The starting design was an 81-residue helical minibinder set against a molybdopterin-dependent oxidoreductase-like protein from Bacteroidota, with its helices around a target loop and its tail along the neighbouring strands. Every structure and binding effect described here was computed, and none was measured.

Target: MKYLILFVVLSYSHVVIAQHDVKPTDYFLIEGKVKKPFTFKLEDASAYNSITFDSIVVYNHLVVRKSVLKDVKGILLKDLITKTSFDIIDPKPLSEYYITCIASDGYKVVFSWNEIFNSAIGKQLIVITEANGEKAISSAQRIAIISAADIATGRRYVHGLQKIIIGRVQ

Starting design: MFNEADKKLLKEIKEIAAEAAEAADGNKEQMLSLMPIQAFEAAKELGVPDETWEEVLRIVLREQGVSEEEIEKHMNDDDYQ

A model of the two together, with the target as the first chain:
């Protein structure tokens, strides 16, 4: 009894210490300067076209390898954003638009409209639906996004994505 | 165990680090954010493996005055979440 309790406590402490403090999400809302807000639900992922990567290496800000996502499938973020129809009269102001992705713990990353729609970055910016032999809906992580064309991919690897706010530079 | 490609990488990264440190004007966090990204493109062109990249990075950060404790903190940081 005494040694079993000690073993369990030590194992539990190691898991707790290493665990990230991000609440997983099953949907996120796209809103802001758009004509129509849009909610993406992970349960609906199979209704969307997906793209694949053999692997995506997750690098930290020193470009040190931290992990590898293998056999990745994802939905292009731009395909979800187009559901919202930007709140503009003509296309010229689109270069002033930015897209803020907000995780459930308040972590935030920003993309410009040009990054998403007018560059190579947007062709590899995904909501992950499958990685490492596991479907996102059945995973502990559930909704996450990653910009695979980034060098330090970890900077914009957002777990527990909860909200996307579309805004315009003032 | 540095071969000729590794020595060339080290020289190039030292130059990039000096430029990044000058641009950061003493801001250590800014230097740590800029130098690795710029230097990594050179490392990819030379085909240097991950272990060599990390070792070269440690050498250059020490030369730039980053403490061992701070180097390890940044090396072990996962960044996401």
């Amino acid at each position: 009894m005494k040694y079993l309790i000690l073993f369990v406590v030590l194992s539990y402490s190691h898991v707790v210490i290493a665990q990230h403090d991000v609440k997983p999400t099953d949907y996120f809302l796209i809103e802001g300067k758009v004509k129509k807000p849009f909610t993406f639900k992970l349960e609906d992922a199979s209704a969307y076209n997906s793209i694949t990567f053999d692997s995506i290496v997750v690098y930290n800000h020193l470009v040190v390898r931290k992990s590898v996502l293998k056999d990745v499938k994802g939905i292009l973020l731009k395909d979800l954003i187009t559901k919202t129809s930007f709140d503009i009269i003509d296309p010229k102001p689109l270069s002033e638009y930015y897209i803020t992705c907000i995780a459930s713990d308040g972590y935030k990353v920003v993309f410009s409209w040009n990054e998403i729609f007018n560059s190579a970055i947007g062709k590899q910016l995904i909501v992950i639906t499958e990685a490492n032999g596991e479907k996102a809906i059945s995973s502990a992580q559930r909704i996450a996004i990653i910009s695979a064309a980034d060098i330090a991919t970890g900077r914009r690897y957002v777990h527990g994505l909860q909200k996307i706010i579309i805004g315009r530079v003032q | 165990m540095f071969n000729e490609a590794d020595k060339k990488l080290l020289k190039e990264i030292k130059e990039i680090a000096a430029e990044a440190a000058e641009a950061a004007d003493g801001n250590k966090e800014q230097m740590l954010s800029l130098m690795p990204i710029q230097a990594f493109e050179a490392a990819k062109e030379l085909g240097v493996p991950d272990e060599t990249w990390e070792e070269v990075l440690r050498i250059v950060l020490r030369e730039q005055g980053v403490s061992e404790e701070e180097i390890e903190k940044h090396m072990n940081d996962d960044d996401y979440q």

That target loop ran from N60 to R65. The binder's P36, L57, H74 and M75 gathered around its L62, F40 and W53 met V63, E54 lay against V64, and D50 formed a salt bridge with R65. The binder's I37 and F40 also reached the target's I151. In the tail, D77 and D79 engaged the target's N60 and H61, and Y80 and Q81 extended toward the strands. Each round was built on and compared with the best design so far, the reference.

In round 1, what Y80E did to predicted binding was leave it about as it was. The binder's tyrosine had rested against the target's V58, Y157 and H159, whereas glutamate only grazed H20 and H159, and the binder's Q81 lost the target's V22. The ring apparently contributed little on balance. The starting design remained the reference.

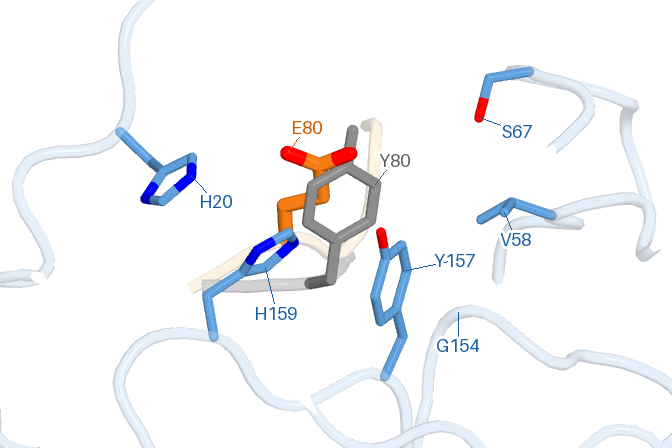
Y80E near the target's H20, V58, Y157 and H159, with the old side chain gray, the new one orange and target residues blue. The close-ups each come from a single predicted structure, whose polar contacts are dashed; the description keeps to bonds found in a majority of the models.

Predicted affinity following D50Q, in round 2, turned out higher. Glutamine on helix 3 gave up the salt bridge with the target's R65, but still lay against that residue and hydrogen-bonded to the backbone of V63. The binder's E54 gained a hydrogen bond to the R65 backbone and M75 reached the target's V64, although F40 lost I151. The longer, neutral amide can donate a hydrogen bond, and a closer grip on the loop's main chain plausibly outweighed the charge pair. This became the reference.

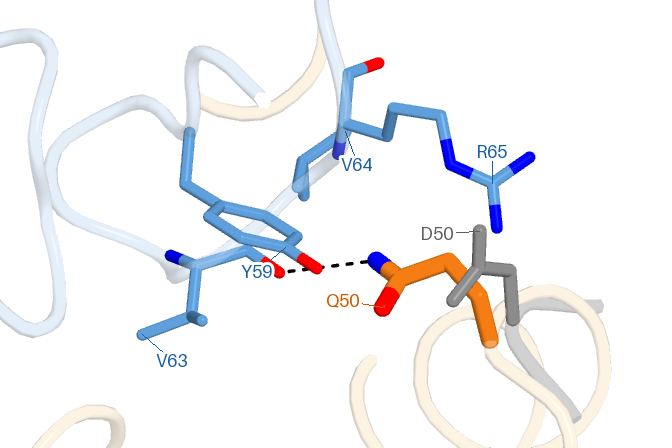
D50Q beside the target's Y59, V63, V64 and R65.

Under the Q64L/D78G variant of round 3, interaction with the target was predicted to be disfavoured. The binder's position 64, on helix 3, had no lasting contact as either residue. Glycine at 78 removed a salt bridge with the target's K66, and the binder's D79 lost its hydrogen bonds to H61, though Y80 picked up one to that backbone. A less firmly held tail is a reasonable explanation, but the two changes were not separated. Neither was kept.

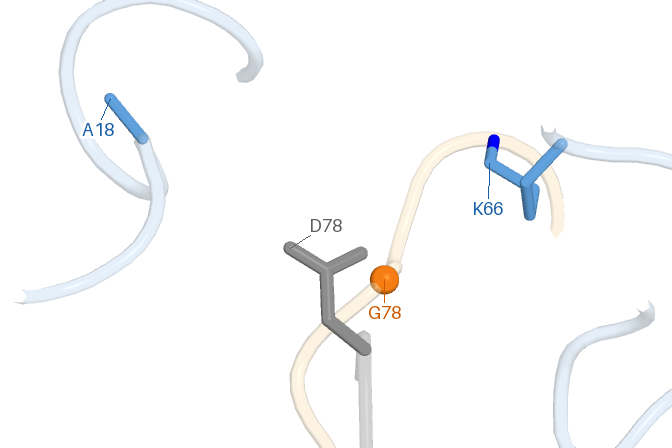
D78G with the target's A18 and K66.

What S33K did in round 4 was weaken modelled binding. The serine on helix 2 had just brushed the target's R155, and lysine found no regular partner. A positive charge near that arginine may have been unwelcome, but the contacts, which showed some gains elsewhere, did not explain the decline. Serine stayed.

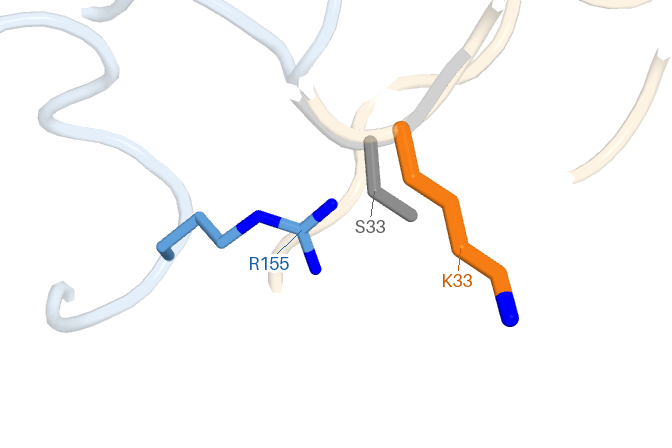
S33K and the target's R155.

Computed affinity following D77Y, in round 5, turned out much lower. The aspartate at the start of the tail had leaned on the target's H61, with a backbone hydrogen bond to N60. With tyrosine the binder could not be placed reliably, so there were no new contacts to read. Perhaps the ring was too bulky for the way the chain turned past H61. It was dropped.

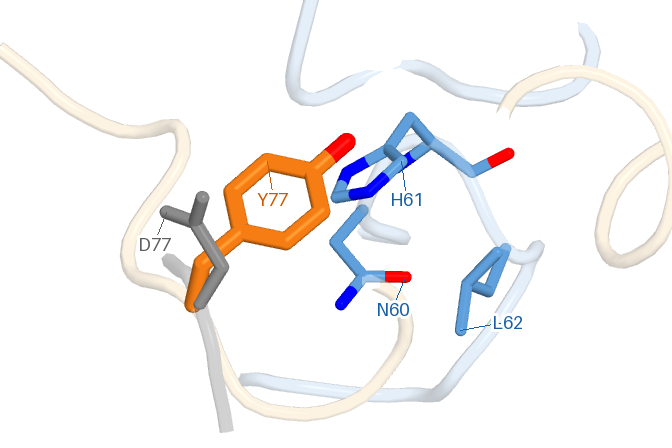
D77Y, laid onto the earlier design's pose, with the target's N60, H61 and L62.

With E54Q/D78R in round 6, the interaction was predicted to be strongly disfavoured. Glutamine at 54 stayed against the target's V64 but lost the hydrogen bond to the R65 backbone, and the binder's M75 left V64. Arginine at 78 only skimmed the target's K66, the aspartate's former salt-bridge partner. Both changes removed an acid beside a basic stretch of the target, so either could have mattered. The reference stood.

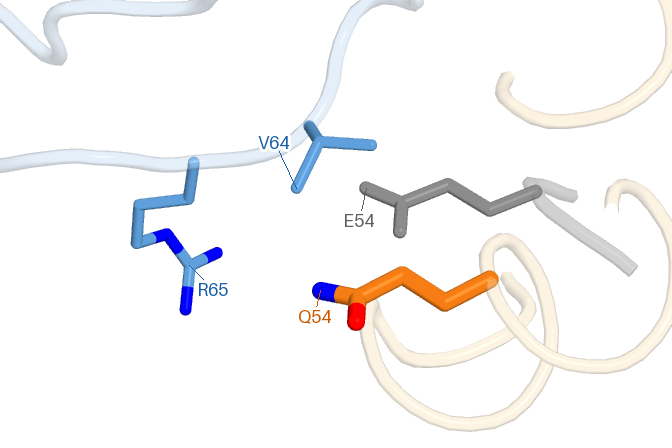
E54Q beside the target's V64 and R65.

Round 7 tried D79T, which left predicted binding essentially as it was. The aspartate had contacted the target's N60 and hydrogen-bonded to both the side chain and backbone of H61; threonine held on to none of this. The binder's Y80 shifted from Y157 and H159 to N60, and D78 settled against K66. The tail seemed able to compensate by rearranging. The change was not kept.

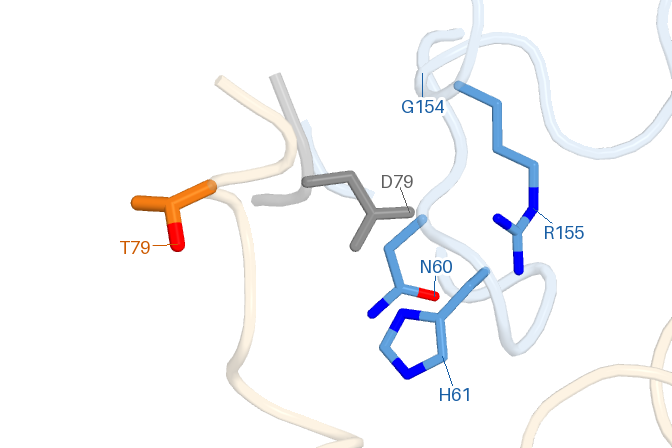
D79T near the target's N60, H61, G154 and R155.

Modelled affinity following E54W, in round 8, turned out far lower. The glutamate had lain along the target's V64 and bonded to the R65 backbone, and the tryptophan variant gave no trustworthy arrangement of the complex. Made alone, this change showed that the position was sensitive, perhaps because an indole is bulkier and cannot accept a hydrogen bond as a carboxylate does. E54 stayed.

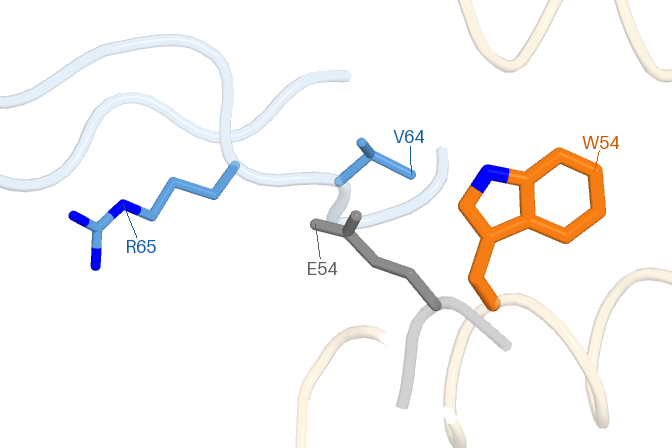
E54W with the target's V64 and R65.

Under E54L/D78W, in round 9, the interaction was again expected to be strongly disfavoured. Hydrophobic side chains replaced the acids that had engaged the target's R65 backbone and K66, and the binding mode became uncertain. Leucine might seem a natural neighbour for the target's V64, but in this pairing it offered no evident substitute for the polar contacts. Neither change was carried forward.

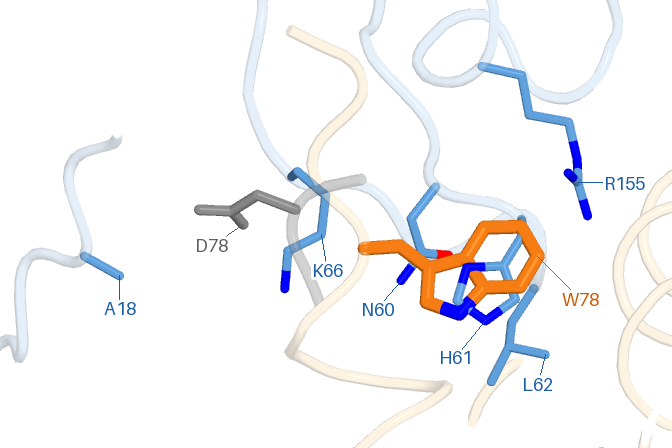
D78W, laid onto the earlier design's pose, with the target's N60, H61, L62 and K66.

What H74F/D77Q did in round 10 was sharply weaken predicted binding. The histidine on helix 4 had hydrogen-bonded to the target's N60 and H61 while nestling against L62; phenylalanine, whose ring has no polar atoms, made only glancing contact there. The binder's L57 and M75 also lost L62, although L32 reached it. Since glutamine at 77 preserved the aspartate's contacts, position 74 was the likelier cause, though it was not tested alone. Both were discarded.

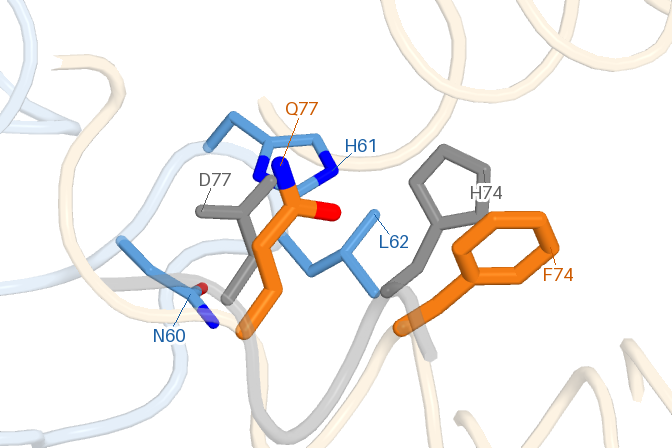
H74F/D77Q against the target's N60, H61 and L62.

Predicted affinity following D79S, in round 11, turned out about the same. Like threonine, serine gave up the contacts with the target's N60 and H61, and the binder's Y80 moved from Y157 and H159, this time to H61 and R155. That supported the idea that the tyrosine could fill in when residue 79 was small. The reference was still the D50Q design.

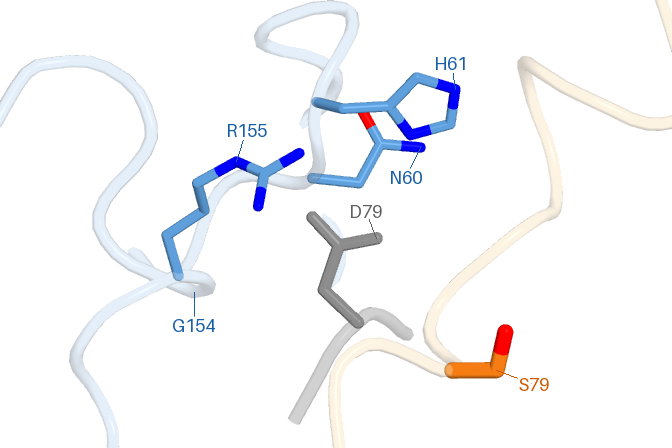
D79S near the target's N60, H61, G154 and R155.

Under D79E/Y80Q, in round 12, the modelled interaction was favoured. Glutamate kept the hydrogen bonds to the target's H61 and extended to G154 and R155, a suitable neighbourhood for an acid. Glutamine at 80 traded the tyrosine's ring contacts for a place among the target's V22, Y107 and H159, hydrogen-bonding to D105 and the H159 backbone. Its amide can donate to D105, which the glutamate of round 1 could not ordinarily do. The gain belonged to the pair, and both entered the reference.

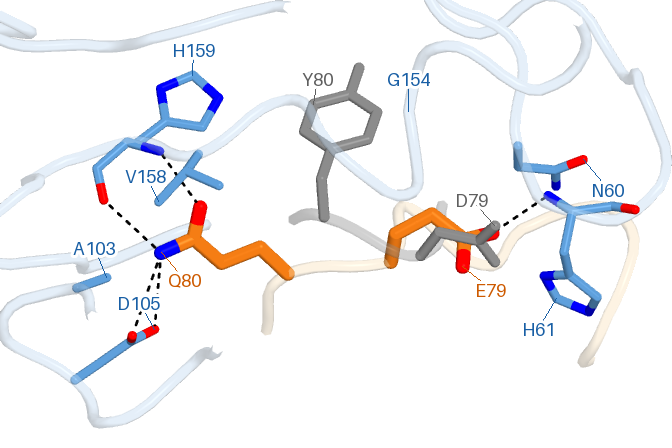
D79E/Y80Q with the target's N60, H61, D105, G154 and H159.

Round 13 introduced D77Y/E79Y, which greatly weakened computed binding. The acids it replaced had both engaged the target's N60 and H61, and no dependable placement emerged without them. D77Y had done as much alone, so this said little about tyrosine at 79. The pair was dropped.

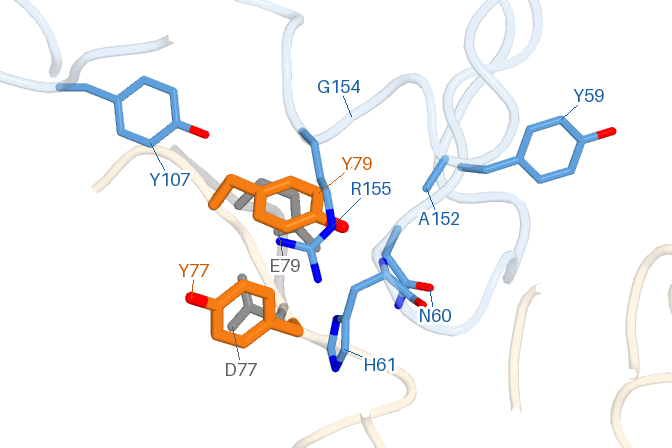
D77Y/E79Y among the target's N60, H61, Y107, G154 and R155.

Expected affinity following E41R/D78Y, in round 14, turned out much lower. E41 on helix 2 had scarcely met the target's I151, while D78 had paired with K66. The variant's position on the target was unresolved. Losing that salt bridge fitted the earlier results at 78, but the charge reversal at 41 could also have contributed. Neither was retained.

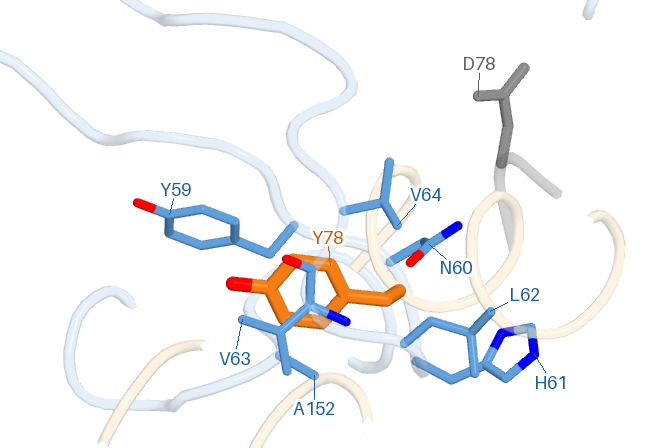
D78Y, laid onto the earlier design's pose, with the target's Y59 to V64 and A152.

With E51R/E54Y in round 15, the predicted interaction was heavily disfavoured. E51 on helix 3 had formed a salt bridge with the target's R65, and arginine made no lasting contact. Tyrosine at 54 preserved the contacts with V64 and the R65 backbone, but the binder's Q50 lost its hold on V63 and R65. Replacing two acids and adding a positive charge near R65 may have unsettled this end of the helix. The reference was unchanged.

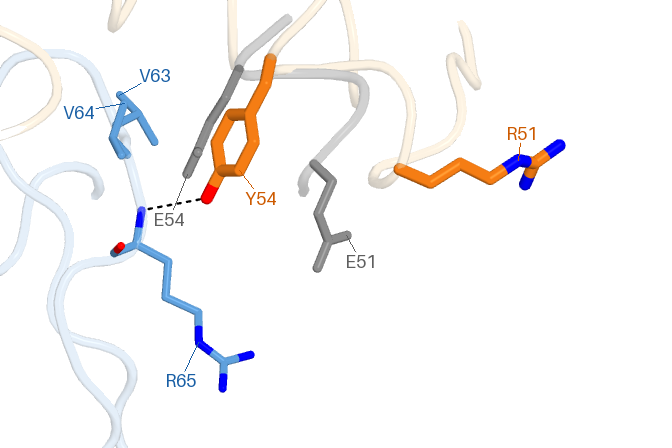
E51R/E54Y beside the target's V63, V64 and R65.

What W53Y did in round 16 was strengthen predicted binding. On helix 3, tyrosine kept an aromatic ring against the target's V63, while the hydrogen bond moved from the backbone of V63 to that of L62. The binder's P36 gained the target's H61, and F40 regained I151. The smaller ring may have let helix 2 sit closer. This became the reference.

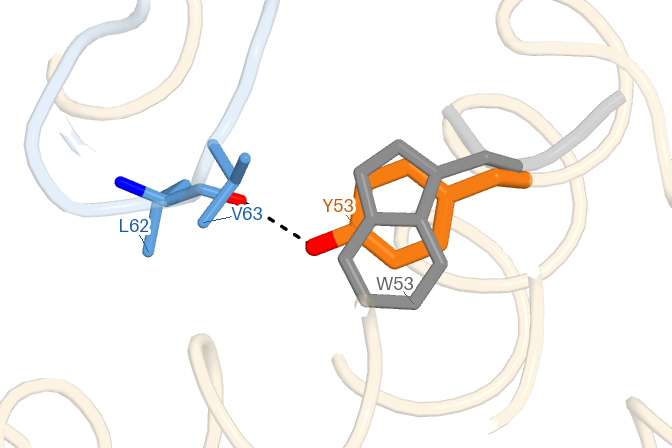
W53Y against the target's L62 and V63.

Modelled affinity following E41D/E79R, in round 17, turned out far lower. Position 41 only brushed the target's I151, before and after. Arginine at 79 still touched the target's H61 but lost the hydrogen bonds and brought its charge close to R155, while the binder's Q80 ceded its bond with D105 to Q81. Since small neutral residues had been tolerated at 79, repulsion seemed likelier than lost bonds alone, though E41D could not be excluded. Both were set aside.

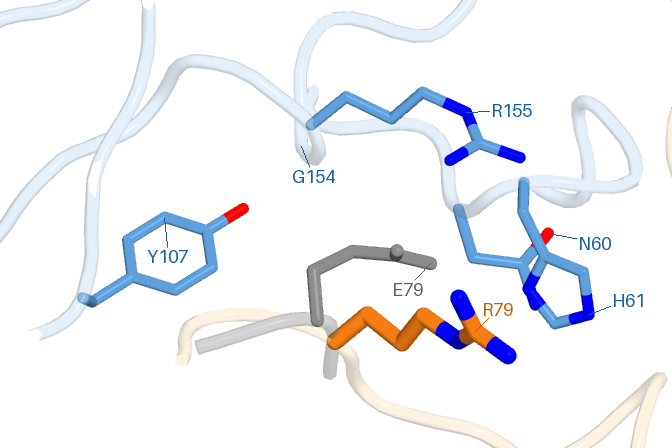
E79R with the target's N60, H61, Y107, G154 and R155.

Under Y53E, in round 18, the interaction was predicted to be strongly disfavoured. Glutamate kept neither the contact with the target's V63 nor the bond to the L62 backbone, and the binder's Q50 came away from R65. Both tryptophan and tyrosine had offered a broad ring and a hydrogen-bond donor, which this site appeared to need. Tyrosine stayed.

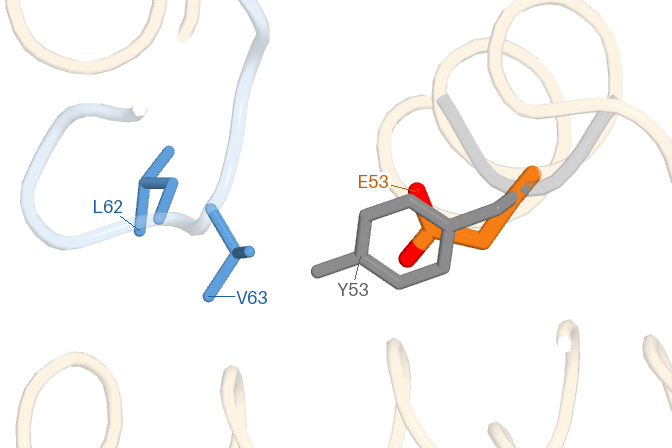
Y53E beside the target's L62 and V63.

The best design overall was that of round 16, carrying D50Q/W53Y/D79E/Y80Q. It had a confidently modelled interface and was predicted to bind far better than the start.

Final design: MFNEADKKLLKEIKEIAAEAAEAADGNKEQMLSLMPIQAFEAAKELGVPQETYEEVLRIVLREQGVSEEEIEKHMNDDEQQ

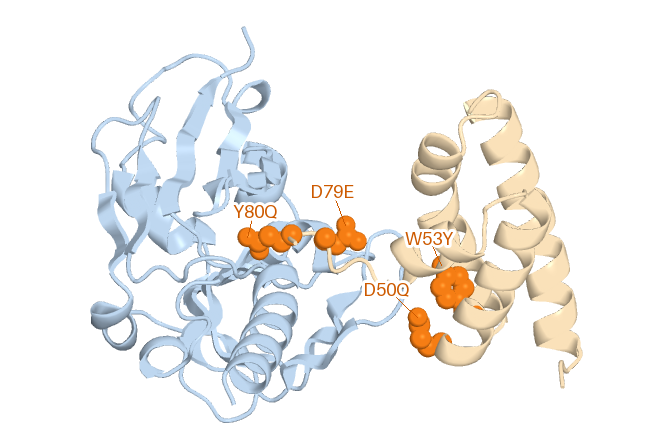
The final complex, with the target pale blue, the binder pale orange and the side chains that differ from the start as orange spheres.

Taken together, the predictions favoured a binder that enclosed the target's L62, V63 and V64 while hydrogen-bonding to that loop's backbone. The binder's P36, F40, L57 and M75 supplied nonpolar surface, with I37 and F40 covering the target's I151, though these positions were never varied. Position 53 did best with tyrosine, an aromatic donor, and 50 with glutamine. The favoured designs kept H74 and D77 at the target's N60 and H61, and the acids E51, E54 and D78 along its R65 and K66, with the evidence for 51, 74 and 78 coming only from paired changes. In the tail, glutamate at 79 and glutamine at 80 together suited the target's H61, D105 and H159. The predictions argued against bulky rings at 54 or 77, an acid at 53, and probably any positive charge facing the target's R65, K66 or R155.